Q: The target is a DUF4442 domain-containing protein from Opitutae: MKATDLALNRALGILDAPAGADHLLEMPFTPLVQNHLGTMHAAAQFALAEAASAECLQRHFGATLGPVFAVMRGVEVGYRRPATGDLLAYGQPDASTLTGLIDTLRHRGRTKAVILIDLKDRTGTLTFHGQFEWFISLAPPTPP

The starting antibody Fv, numbered sequentially along each chain, is: VH: EVTLKESGPALVKPTQTLTLTCTFSGFPLNRIATGVGWIRQPPGKALEWLANIYYDDKKDYNPSLKNRLTISKDTSKNQVVLTMTNMDPVDTATYYCARDEYGLINVWGQGTMVTVSS VL: DIQMTQSPSSLSASVGDRVTITCLASEDISFFLAWYQQKPGKAPKLLIYAADYLYSGVPSRFSGSGSGTDYTLTISSLQPEDFATYYCQQDYSTVLTFGGGTKVEIK

In silico complex, binder last:
């Protein structure tokens, strides 16, 4: 399921980036996502970044291993400059995830993946930086 | 039913090489995220992991013992073999083999006691 | 290597008591922690994996919790069959390490 198919993400106006773009997802600066100060609500920025972290994981690793079970286990976030326009979500796995995820998953069946997300407005101003920690497994947890 | 059974000598002299065989049944050692490992336990002491071997012949060793250990498998015989060189009385322990499945050490053999003594 | 420090090393408790055992990792192991029960003369048995998932056939009085470097095994109401030694083990690294064990004895 794509991030943009989820009801909450659609309601917030989260869109796929255009074909060939360097970023993963976008959020238009609509009244729905604005706070009383005329900037993008912190929760809306988080929702965009969280959706982009899942998209990043899928794009980098989804085709190589096929379906996996993934649960977000932790986040560390920082809000930077005020968000006063459309936001673009950029993402990449951290270095250890890029080099180690596939091998660890193939031998141990479970791994941690760390996805780094930047949100930038259309002028390139950084409004948000986040580190998203995912637990990934080839098999579902054993039922009780 | 998944089972593993350790076999090898009960007594080894110092400096000799120990060879232990794990014979397993009830699961194939050819599926992703599947392996067999060895763990030892000196009498009255904590567990110490020794080595794992996986379906694709990847091997991981305890680095404190790495120069003394060799692990291999023969999937046609459902066997995993551990060799440990230069045995010393401090290596006296019960040696277990166990299935490592999806990172879970979920089935253990009964263990075999190995005594290292003159 | 990731060192696992388990406490207490031993404890005495009565049937029905709530028992907690702690395990500290020398670095963040991100929920990659298992708990084992071992009775004298027997091989260990897996109780909990991934810090808080109960292994098949394990009674619900056992539970795990924790994150980062700090993890806990809880037995909510100790039963006669629970007197054993308990070990934590991390599988975050390819070099697997166990805690020193916690012996639970009858008071």
């Amino acid at each position: 399921m794509k991030a943009t198919d989820l009801a909450l993400n659609r309601a917030l106006g989260i869109l796929d980036a255009p074909a060939g773009a360097d970023h993963l997802l976008e959020m238009p600066f609509t009244p729905l996502v604005q706070n009383h100060l005329g900037t993008m609500h912190a929760a809306a920025q988080f929702a965009l970044a969280e959706a982009a972290s899942a998209e990043c994981l899928q794009r980098h690793f989804g085709a190589t291993l096929g379906p996996v079970f993934a649960v977000m286990r932790g986040v560390e976030v920082g809000y930077r400059r005020p968000a006063t326009g459309d936001l673009l979500a950029y993402g990449q796995p951290d270095a250890s995830t890029l080099t180690g995820l596939i091998d660890t998953l193939r031998h141990r069946g479970r791994t941690k993946a760390v996805i780094l997300i930047d949100l930038k407005d259309r002028t390139g101003t950084l409004t948000f930086h986040g580190q998203f920690e995912w637990f990934i497994s080839l098999a579902p947890p054993t039922p009780p | 039913e998944v089972t593993l059974k350790e076999s090898g000598p009960a007594l080894v002299k110092p400096t000799q090489t120990l060879t232990l065989t794990c014979t397993f049944s009830g699961f194939p050692l050819n599926r992703i995220a599947t392996g067999v490992g060895w763990i030892r336990q000196p009498p009255g002491k904590a567990l110490e992991w020794l080595a794992n071997i996986y379906y694709d012949d990847k091997k991981d060793y305890n680095p404190s013992l790495k120069n003394r250990l060799t692990i291999s498998k023969d999937t046609s015989k459902n066997q995993v073999v551990l060799t440990m060189t230069n045995m010393d009385p401090v290596d006296t322990a019960t040696y277990y083999c166990a299935r490592d499945e999806y990172g879970l050490i979920n089935v253990w053999g009964q263990g075999t006691m190995v005594t290292v003594s003159s | 290597d990731i060192q696992m420090t388990q406490s207490p090393s031993s404890l005495s408790a009565s049937v029905g008591d709530r028992v907690t055992i702690t395990c500290l990792a020398s670095e963040d192991i991100s929920f990659f922690l298992a708990w084992y029960q071992q009775k004298p003369g027997k091989a260990p048995k897996l109780l909990i994996y991934a810090a808080d998932y109960l292994y098949s056939g394990v009674p619900s009085r056992f539970s795990g919790s924790g994150s980062g470097t700090d993890y806990t095994l809880t037995i909510s109401s100790l039963q006669p069959e629970d007197f054993a030694t308990y070990y934590c083990q991390q599988d975050y690294s390819t070099v697997l390490t166990f805690g020193g064990g916690t012996k639970v004895e009858i008071k």

A: All structures and outcomes here come from computation, not from experiment.

Q: What does the first trial, VH Tyr54→Thr/VL Tyr92→Met, do?

A: It scores far below the starting design, which remains the baseline. VH Tyr54 in CDR-H2 rests against target His107, while VL Tyr92 in CDR-L3 lies against target Lys112 and hydrogen-bonds to it. The variant has no reliable pose, so losing these aromatic contacts is only a likely cause.

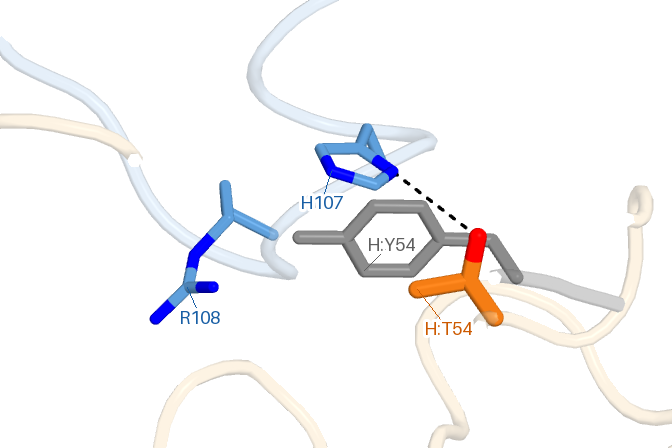
VH Tyr54→Thr is shown near target His107 and Arg108, with the old side chain gray, the new one orange and the target's residues blue. Each close-up shows one of several predicted models, with close polar atoms joined by dashes; the discussion ignores those that don't recur across predictions.

Q: What about VH Gly103→Glu/VL Asp91→Asn?

A: Predicted affinity decreases sharply. VH Gly103 in CDR-H3 hydrogen-bonds through its backbone to target Arg108 and Arg110, and VL Asp91 forms salt bridges with both. The variant cannot be placed with confidence. Asparagine removes the bridging charge, and glutamate may not fit where glycine does.

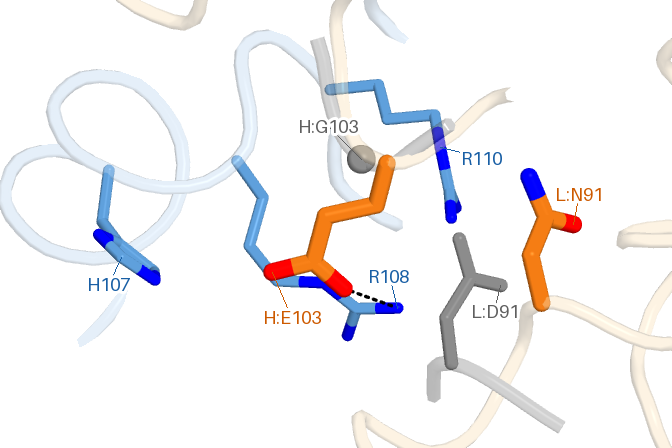
VH Gly103→Glu/VL Asp91→Asn appears with target His107, Arg108 and Arg110.

Q: And VH Asp56→Ser/VH Gly103→Trp?

A: This scores far below the baseline. VH Asp56 touches and hydrogen-bonds to target His107, which serine may be too short to reach. Tryptophan could crowd the close backbone approach to target Arg108, though no dependable pose confirms either idea.

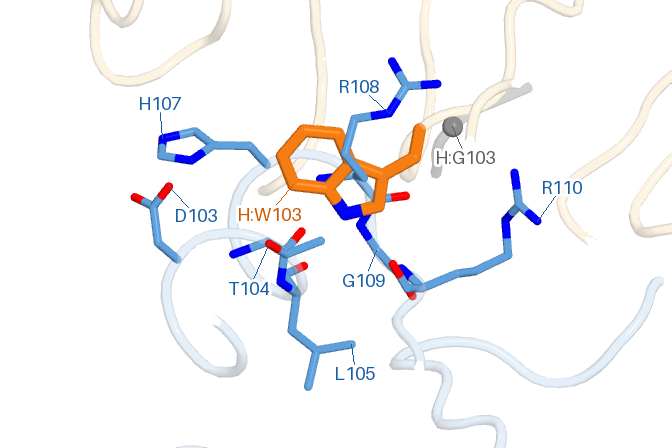
VH Gly103→Trp is overlaid on the earlier pose, near target His107, Arg108 and Arg110.

Q: How does VH Asp56→Gln/VL Phe31→Gln fare?

A: Predicted affinity decreases greatly. The pair alters the hydrogen-bond partner of target His107 and removes a CDR-L1 ring that lies against target Arg73. Where the glutamines would sit is uncertain, and neither can be blamed alone.

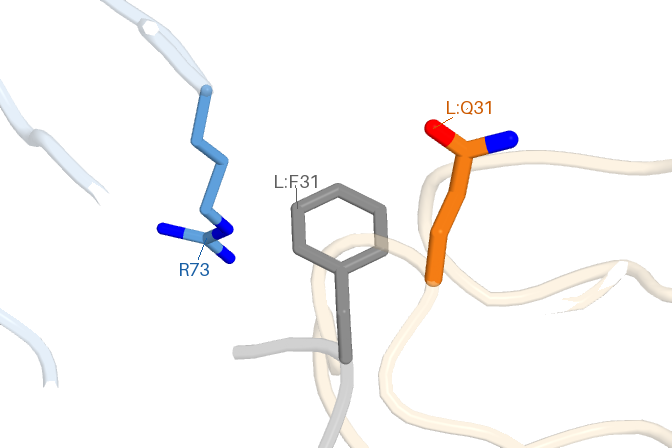
VL Phe31→Gln is drawn beside target Arg73.

Q: What happens with VH Asp56→Tyr/VL Ala50→His?

A: It scores below the baseline. VL Ala50 in CDR-L2 only grazes target Arg73 and Arg110, and VH Asp56 partners target His107. Both replacements add bulk that may fit poorly, but no trustworthy pose emerges.

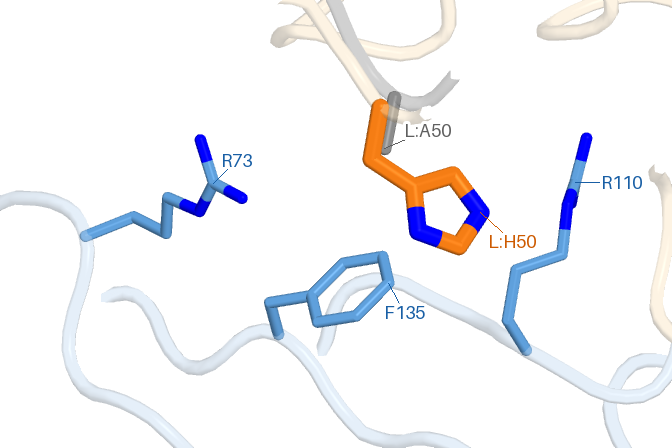
VL Ala50→His is shown with target Arg73, Arg110 and Phe135.

Q: What about VL Ser93→Thr/VL Thr94→Ala?

A: Predicted affinity increases, and this becomes the baseline. Neither original CDR-L3 residue holds a steady contact. Now VL Thr93 makes a backbone hydrogen bond to target Arg108, VL Ala94 brushes that arginine, and neighbouring VL Tyr92 gains a backbone hydrogen bond to it too. The pair may settle the loop into a shape that better presents its backbone.

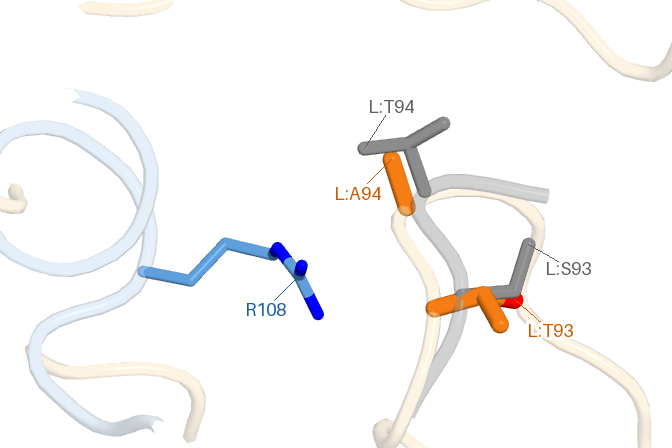
VL Ser93→Thr/VL Thr94→Ala appears beside target Arg108.

Q: And VH Leu104→Tyr/VL Tyr49→Glu?

A: That scores far below the new baseline. VH Leu104 lightly touches target Arg110, as the framework residue VL Tyr49 does target Pro141 and Thr142. Such faint contacts do not explain the loss, and the variant's placement is unresolved.

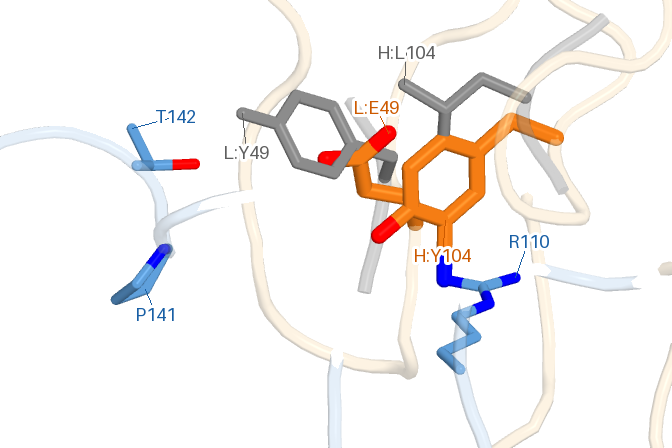
VH Leu104→Tyr/VL Tyr49→Glu is drawn with target Arg110, Pro141 and Thr142.

Q: What comes of VL Tyr53→Thr/VL Tyr92→Phe?

A: It scores above the baseline, and both replacements are kept. VL position 53 in CDR-L2 gives up a glancing contact with target Arg73. VL Phe92 still lies against target Lys112, but in this model lacks tyrosine's hydrogen bond to it and the backbone bond to target Arg108. The hydroxyl thus seems dispensable, though lost contacts do not account for a gain.

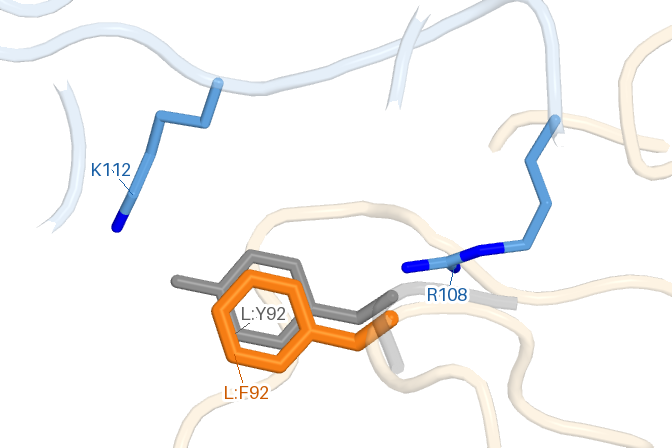
VL Tyr92→Phe is shown with target Arg108 and Lys112.

Q: How does VH Ile32→Leu/VH Tyr54→Lys do?

A: Predicted affinity decreases steeply. VH Ile32 in CDR-H1 contacts target Arg106 and Leu138, whereas leucine keeps only Leu138. Lysine merely skims target His107, and VH Asp56 stops packing against that histidine as well. Side-chain shape appears to matter on this patch.

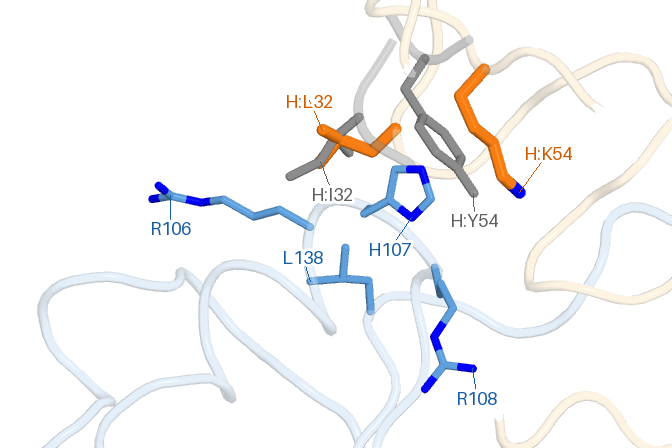
VH Ile32→Leu/VH Tyr54→Lys appears with target Arg106, His107 and Leu138.

Q: What about VH Ala33→Gln/VH Asp56→Ser?

A: The variant scores far below the baseline. VH Ala33 pairs backbone to backbone with target Arg106. A longer side chain could push those backbones apart while serine weakens the hold on target His107, but without a credible pose this is inference.

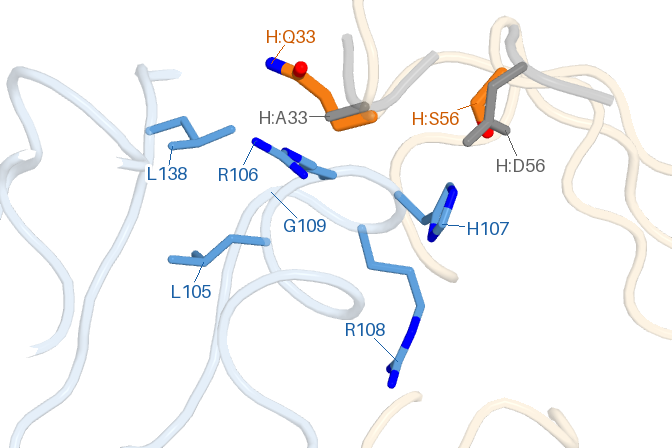
VH Ala33→Gln/VH Asp56→Ser is laid onto the earlier pose, near target Arg106, His107 and Leu138.

Q: And VH Tyr54→Phe/VL Phe31→Glu?

A: Predicted affinity decreases. VH Phe54 preserves the ring contact with target His107. VL Glu31 trades packing against target Arg73 and Phe135 for a salt bridge with Arg73. That bridge may not repay the cost of stripping water from the charges, or the VH tyrosine's hydroxyl may matter.

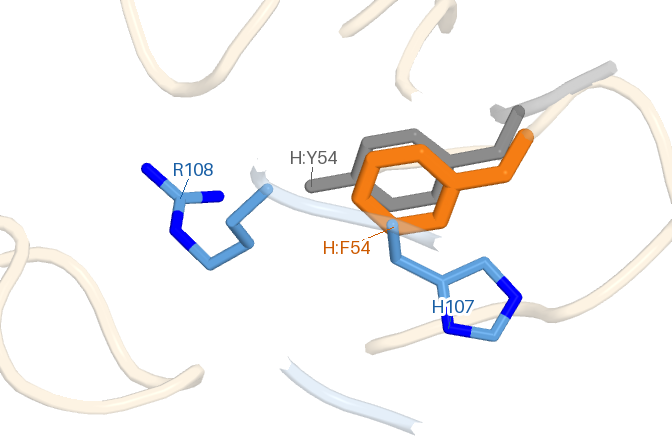
VH Tyr54→Phe is drawn beside target His107 and Arg108.

Q: What does VH Tyr54→Gly/VH Tyr102→Ile do?

A: It scores far below the baseline. VH Tyr102 in CDR-H3 spreads across target Gly109, Leu138 and Ala139, with a backbone hydrogen bond to Arg110. No clear pose results. Isoleucine probably covers less of that surface, and glycine leaves no side chain for target His107.

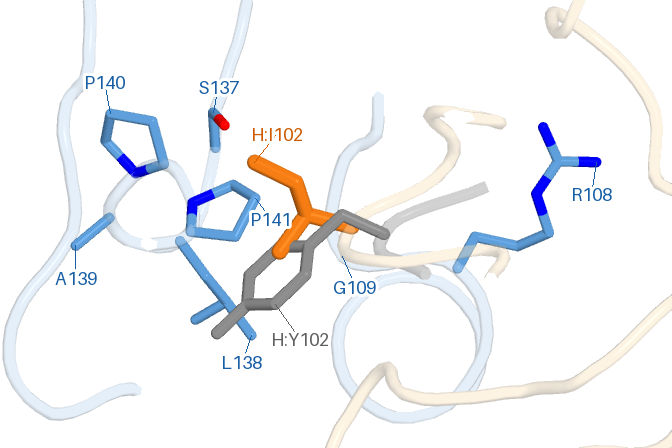
VH Tyr102→Ile is shown with target Gly109, Leu138, Ala139 and their neighbours.

Q: How about VH Asp100→Met/VL Phe31→Gly?

A: This scores above the baseline and takes its place. VH position 100 in CDR-H3 has no stable target contact before or after, and VL Gly31 loses the ring's contacts with target Arg73 and Phe135. The contacts leave the gain unexplained; a change in either loop's shape is one possibility.

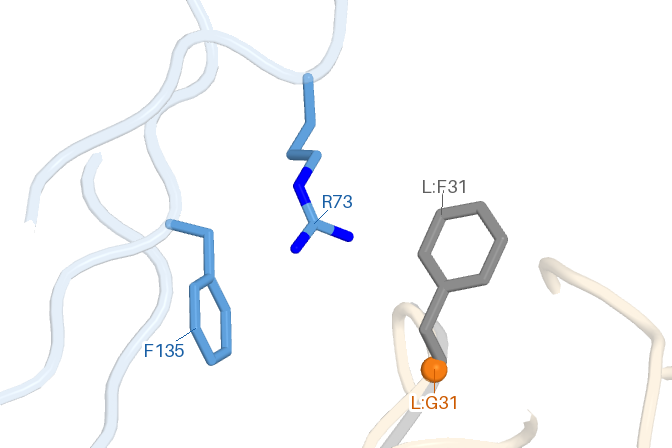
VL Phe31→Gly appears with target Arg73 and Phe135.

Q: What happens with VH Ala33→Leu/VL Tyr55→Val?

A: A large decrease in predicted affinity follows. The variant has no settled pose. Leucine may obstruct the backbone pairing with target Arg106, while valine removes a CDR-L2 ring that rests on target Pro144.

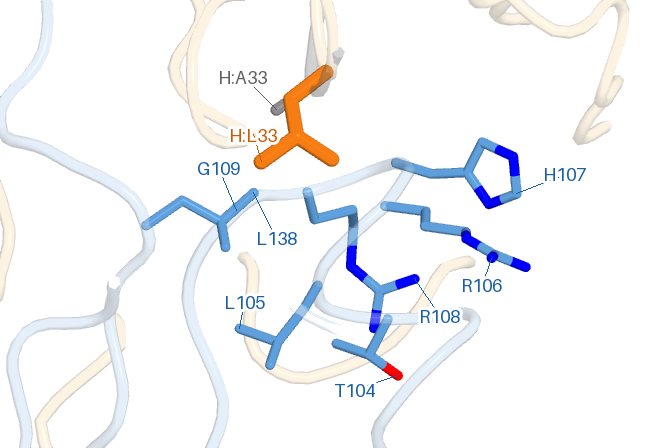
VH Ala33→Leu is superimposed on the earlier pose, near target Leu105, Arg106 and Leu138.

Q: And VH Ile32→Trp/VH Glu101→Phe?

A: It scores far below the baseline. VH Glu101 in CDR-H3 hydrogen-bonds to both the backbone and side chain of target Thr142, which a phenyl ring cannot do. Tryptophan may also be too large beside target Arg106 and Leu138, although the new arrangement is uncertain.

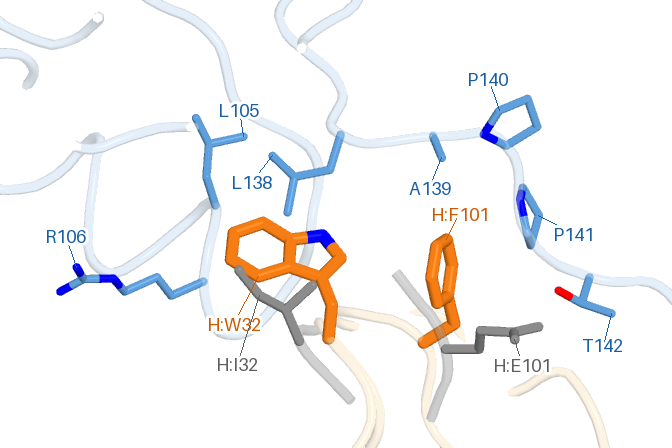
VH Ile32→Trp/VH Glu101→Phe is overlaid on the earlier pose, with target Arg106, Leu138 and Thr142.

Q: What comes of VH Gly103→Ile/VL Tyr55→Ile?

A: Predicted affinity decreases sharply. No convincing pose is found, but a branched side chain plausibly disturbs the backbone bond from VH Gly103 to target Arg108. The ring against target Pro144 is also gone.

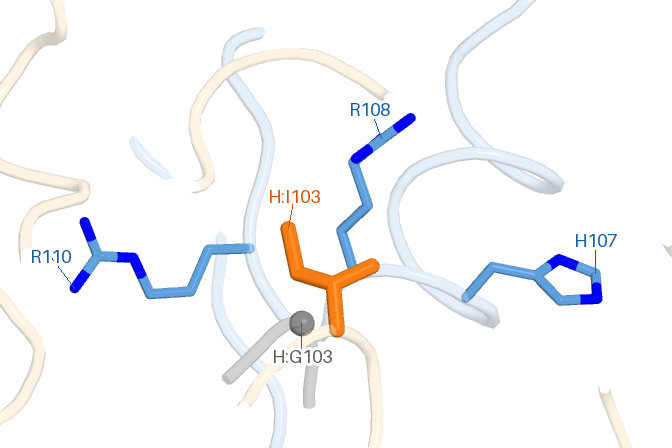
VH Gly103→Ile is drawn with target His107, Arg108 and Arg110.

Q: How does VH Tyr54→His/VH Lys58→Tyr fare?

A: The pair scores far below the baseline. Both new CDR-H2 residues still contact target His107, but the packing and salt bridge between VH Lys58 and target Asp103 disappear. That lost charge pair is a plausible cause, though histidine's smaller ring may contribute.

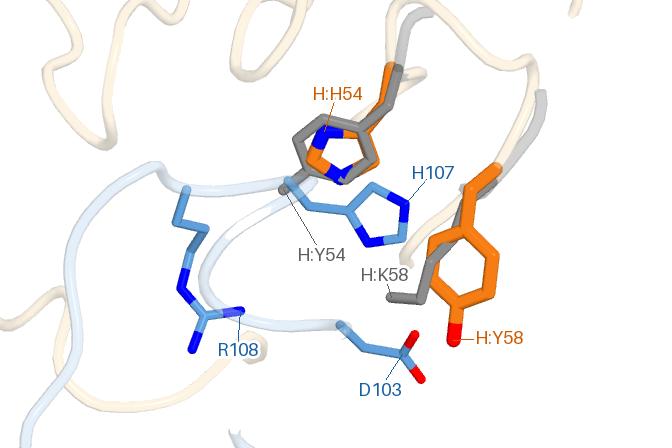
VH Tyr54→His/VH Lys58→Tyr is shown with target Asp103, His107 and Arg108.

Q: Which design is best overall?

A: The one carrying VH Asp100→Met/VL Phe31→Gly/VL Tyr53→Thr/VL Tyr92→Phe/VL Ser93→Thr/VL Thr94→Ala. It scores far above the start, and its interface is predicted with moderate confidence.

Its sequence is: VH: EVTLKESGPALVKPTQTLTLTCTFSGFPLNRIATGVGWIRQPPGKALEWLANIYYDDKKDYNPSLKNRLTISKDTSKNQVVLTMTNMDPVDTATYYCARMEYGLINVWGQGTMVTVSS VL: DIQMTQSPSSLSASVGDRVTITCLASEDISGFLAWYQQKPGKAPKLLIYAADTLYSGVPSRFSGSGSGTDYTLTISSLQPEDFATYYCQQDFTAVLTFGGGTKVEIK

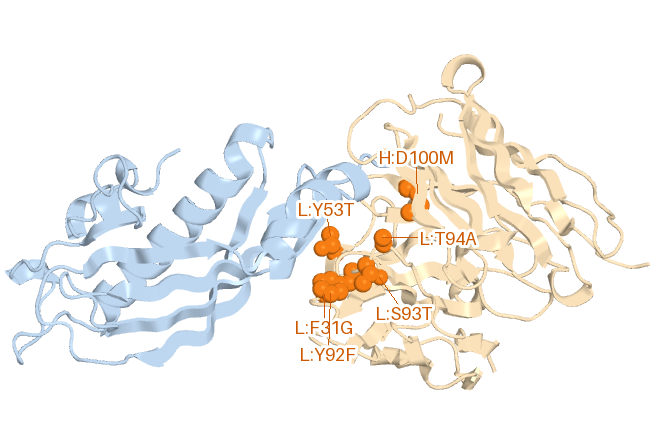
The whole final complex is shown with the target pale blue, the binder pale orange and the side chains that differ from the start as orange spheres.

Q: What does this target want from a binder?

A: The predictions favor close backbone contact along target Arg106 to Arg110. Small residues, VH Ala33 and Gly103, pair with the target's backbone, while VH Tyr102 and, in the final model, VL Phe92 add backbone hydrogen bonds. Around target His107 they favor VH Tyr54, Asp56 and Lys58, with the lysine also bridging to target Asp103. Acidic side chains suit VL position 91, facing target Arg110, and VH position 101, facing target Thr142.

Hydrophobic and aromatic residues supply the surrounding packing: VH Ile32 and Tyr102 on target Leu138, VL Phe92 on target Lys112, VL Tyr55 on target Pro144, and the untested VL Phe32 on target Arg110, Thr111 and Phe135. Rings appear unnecessary at VL positions 31 and 53.

The predictions disfavor bulk at VH positions 33 and 103, replacements around target His107, and removal of the established salt bridges. Because every trial changes two residues, these preferences are inferred from pairs, and none is isolated to a single position.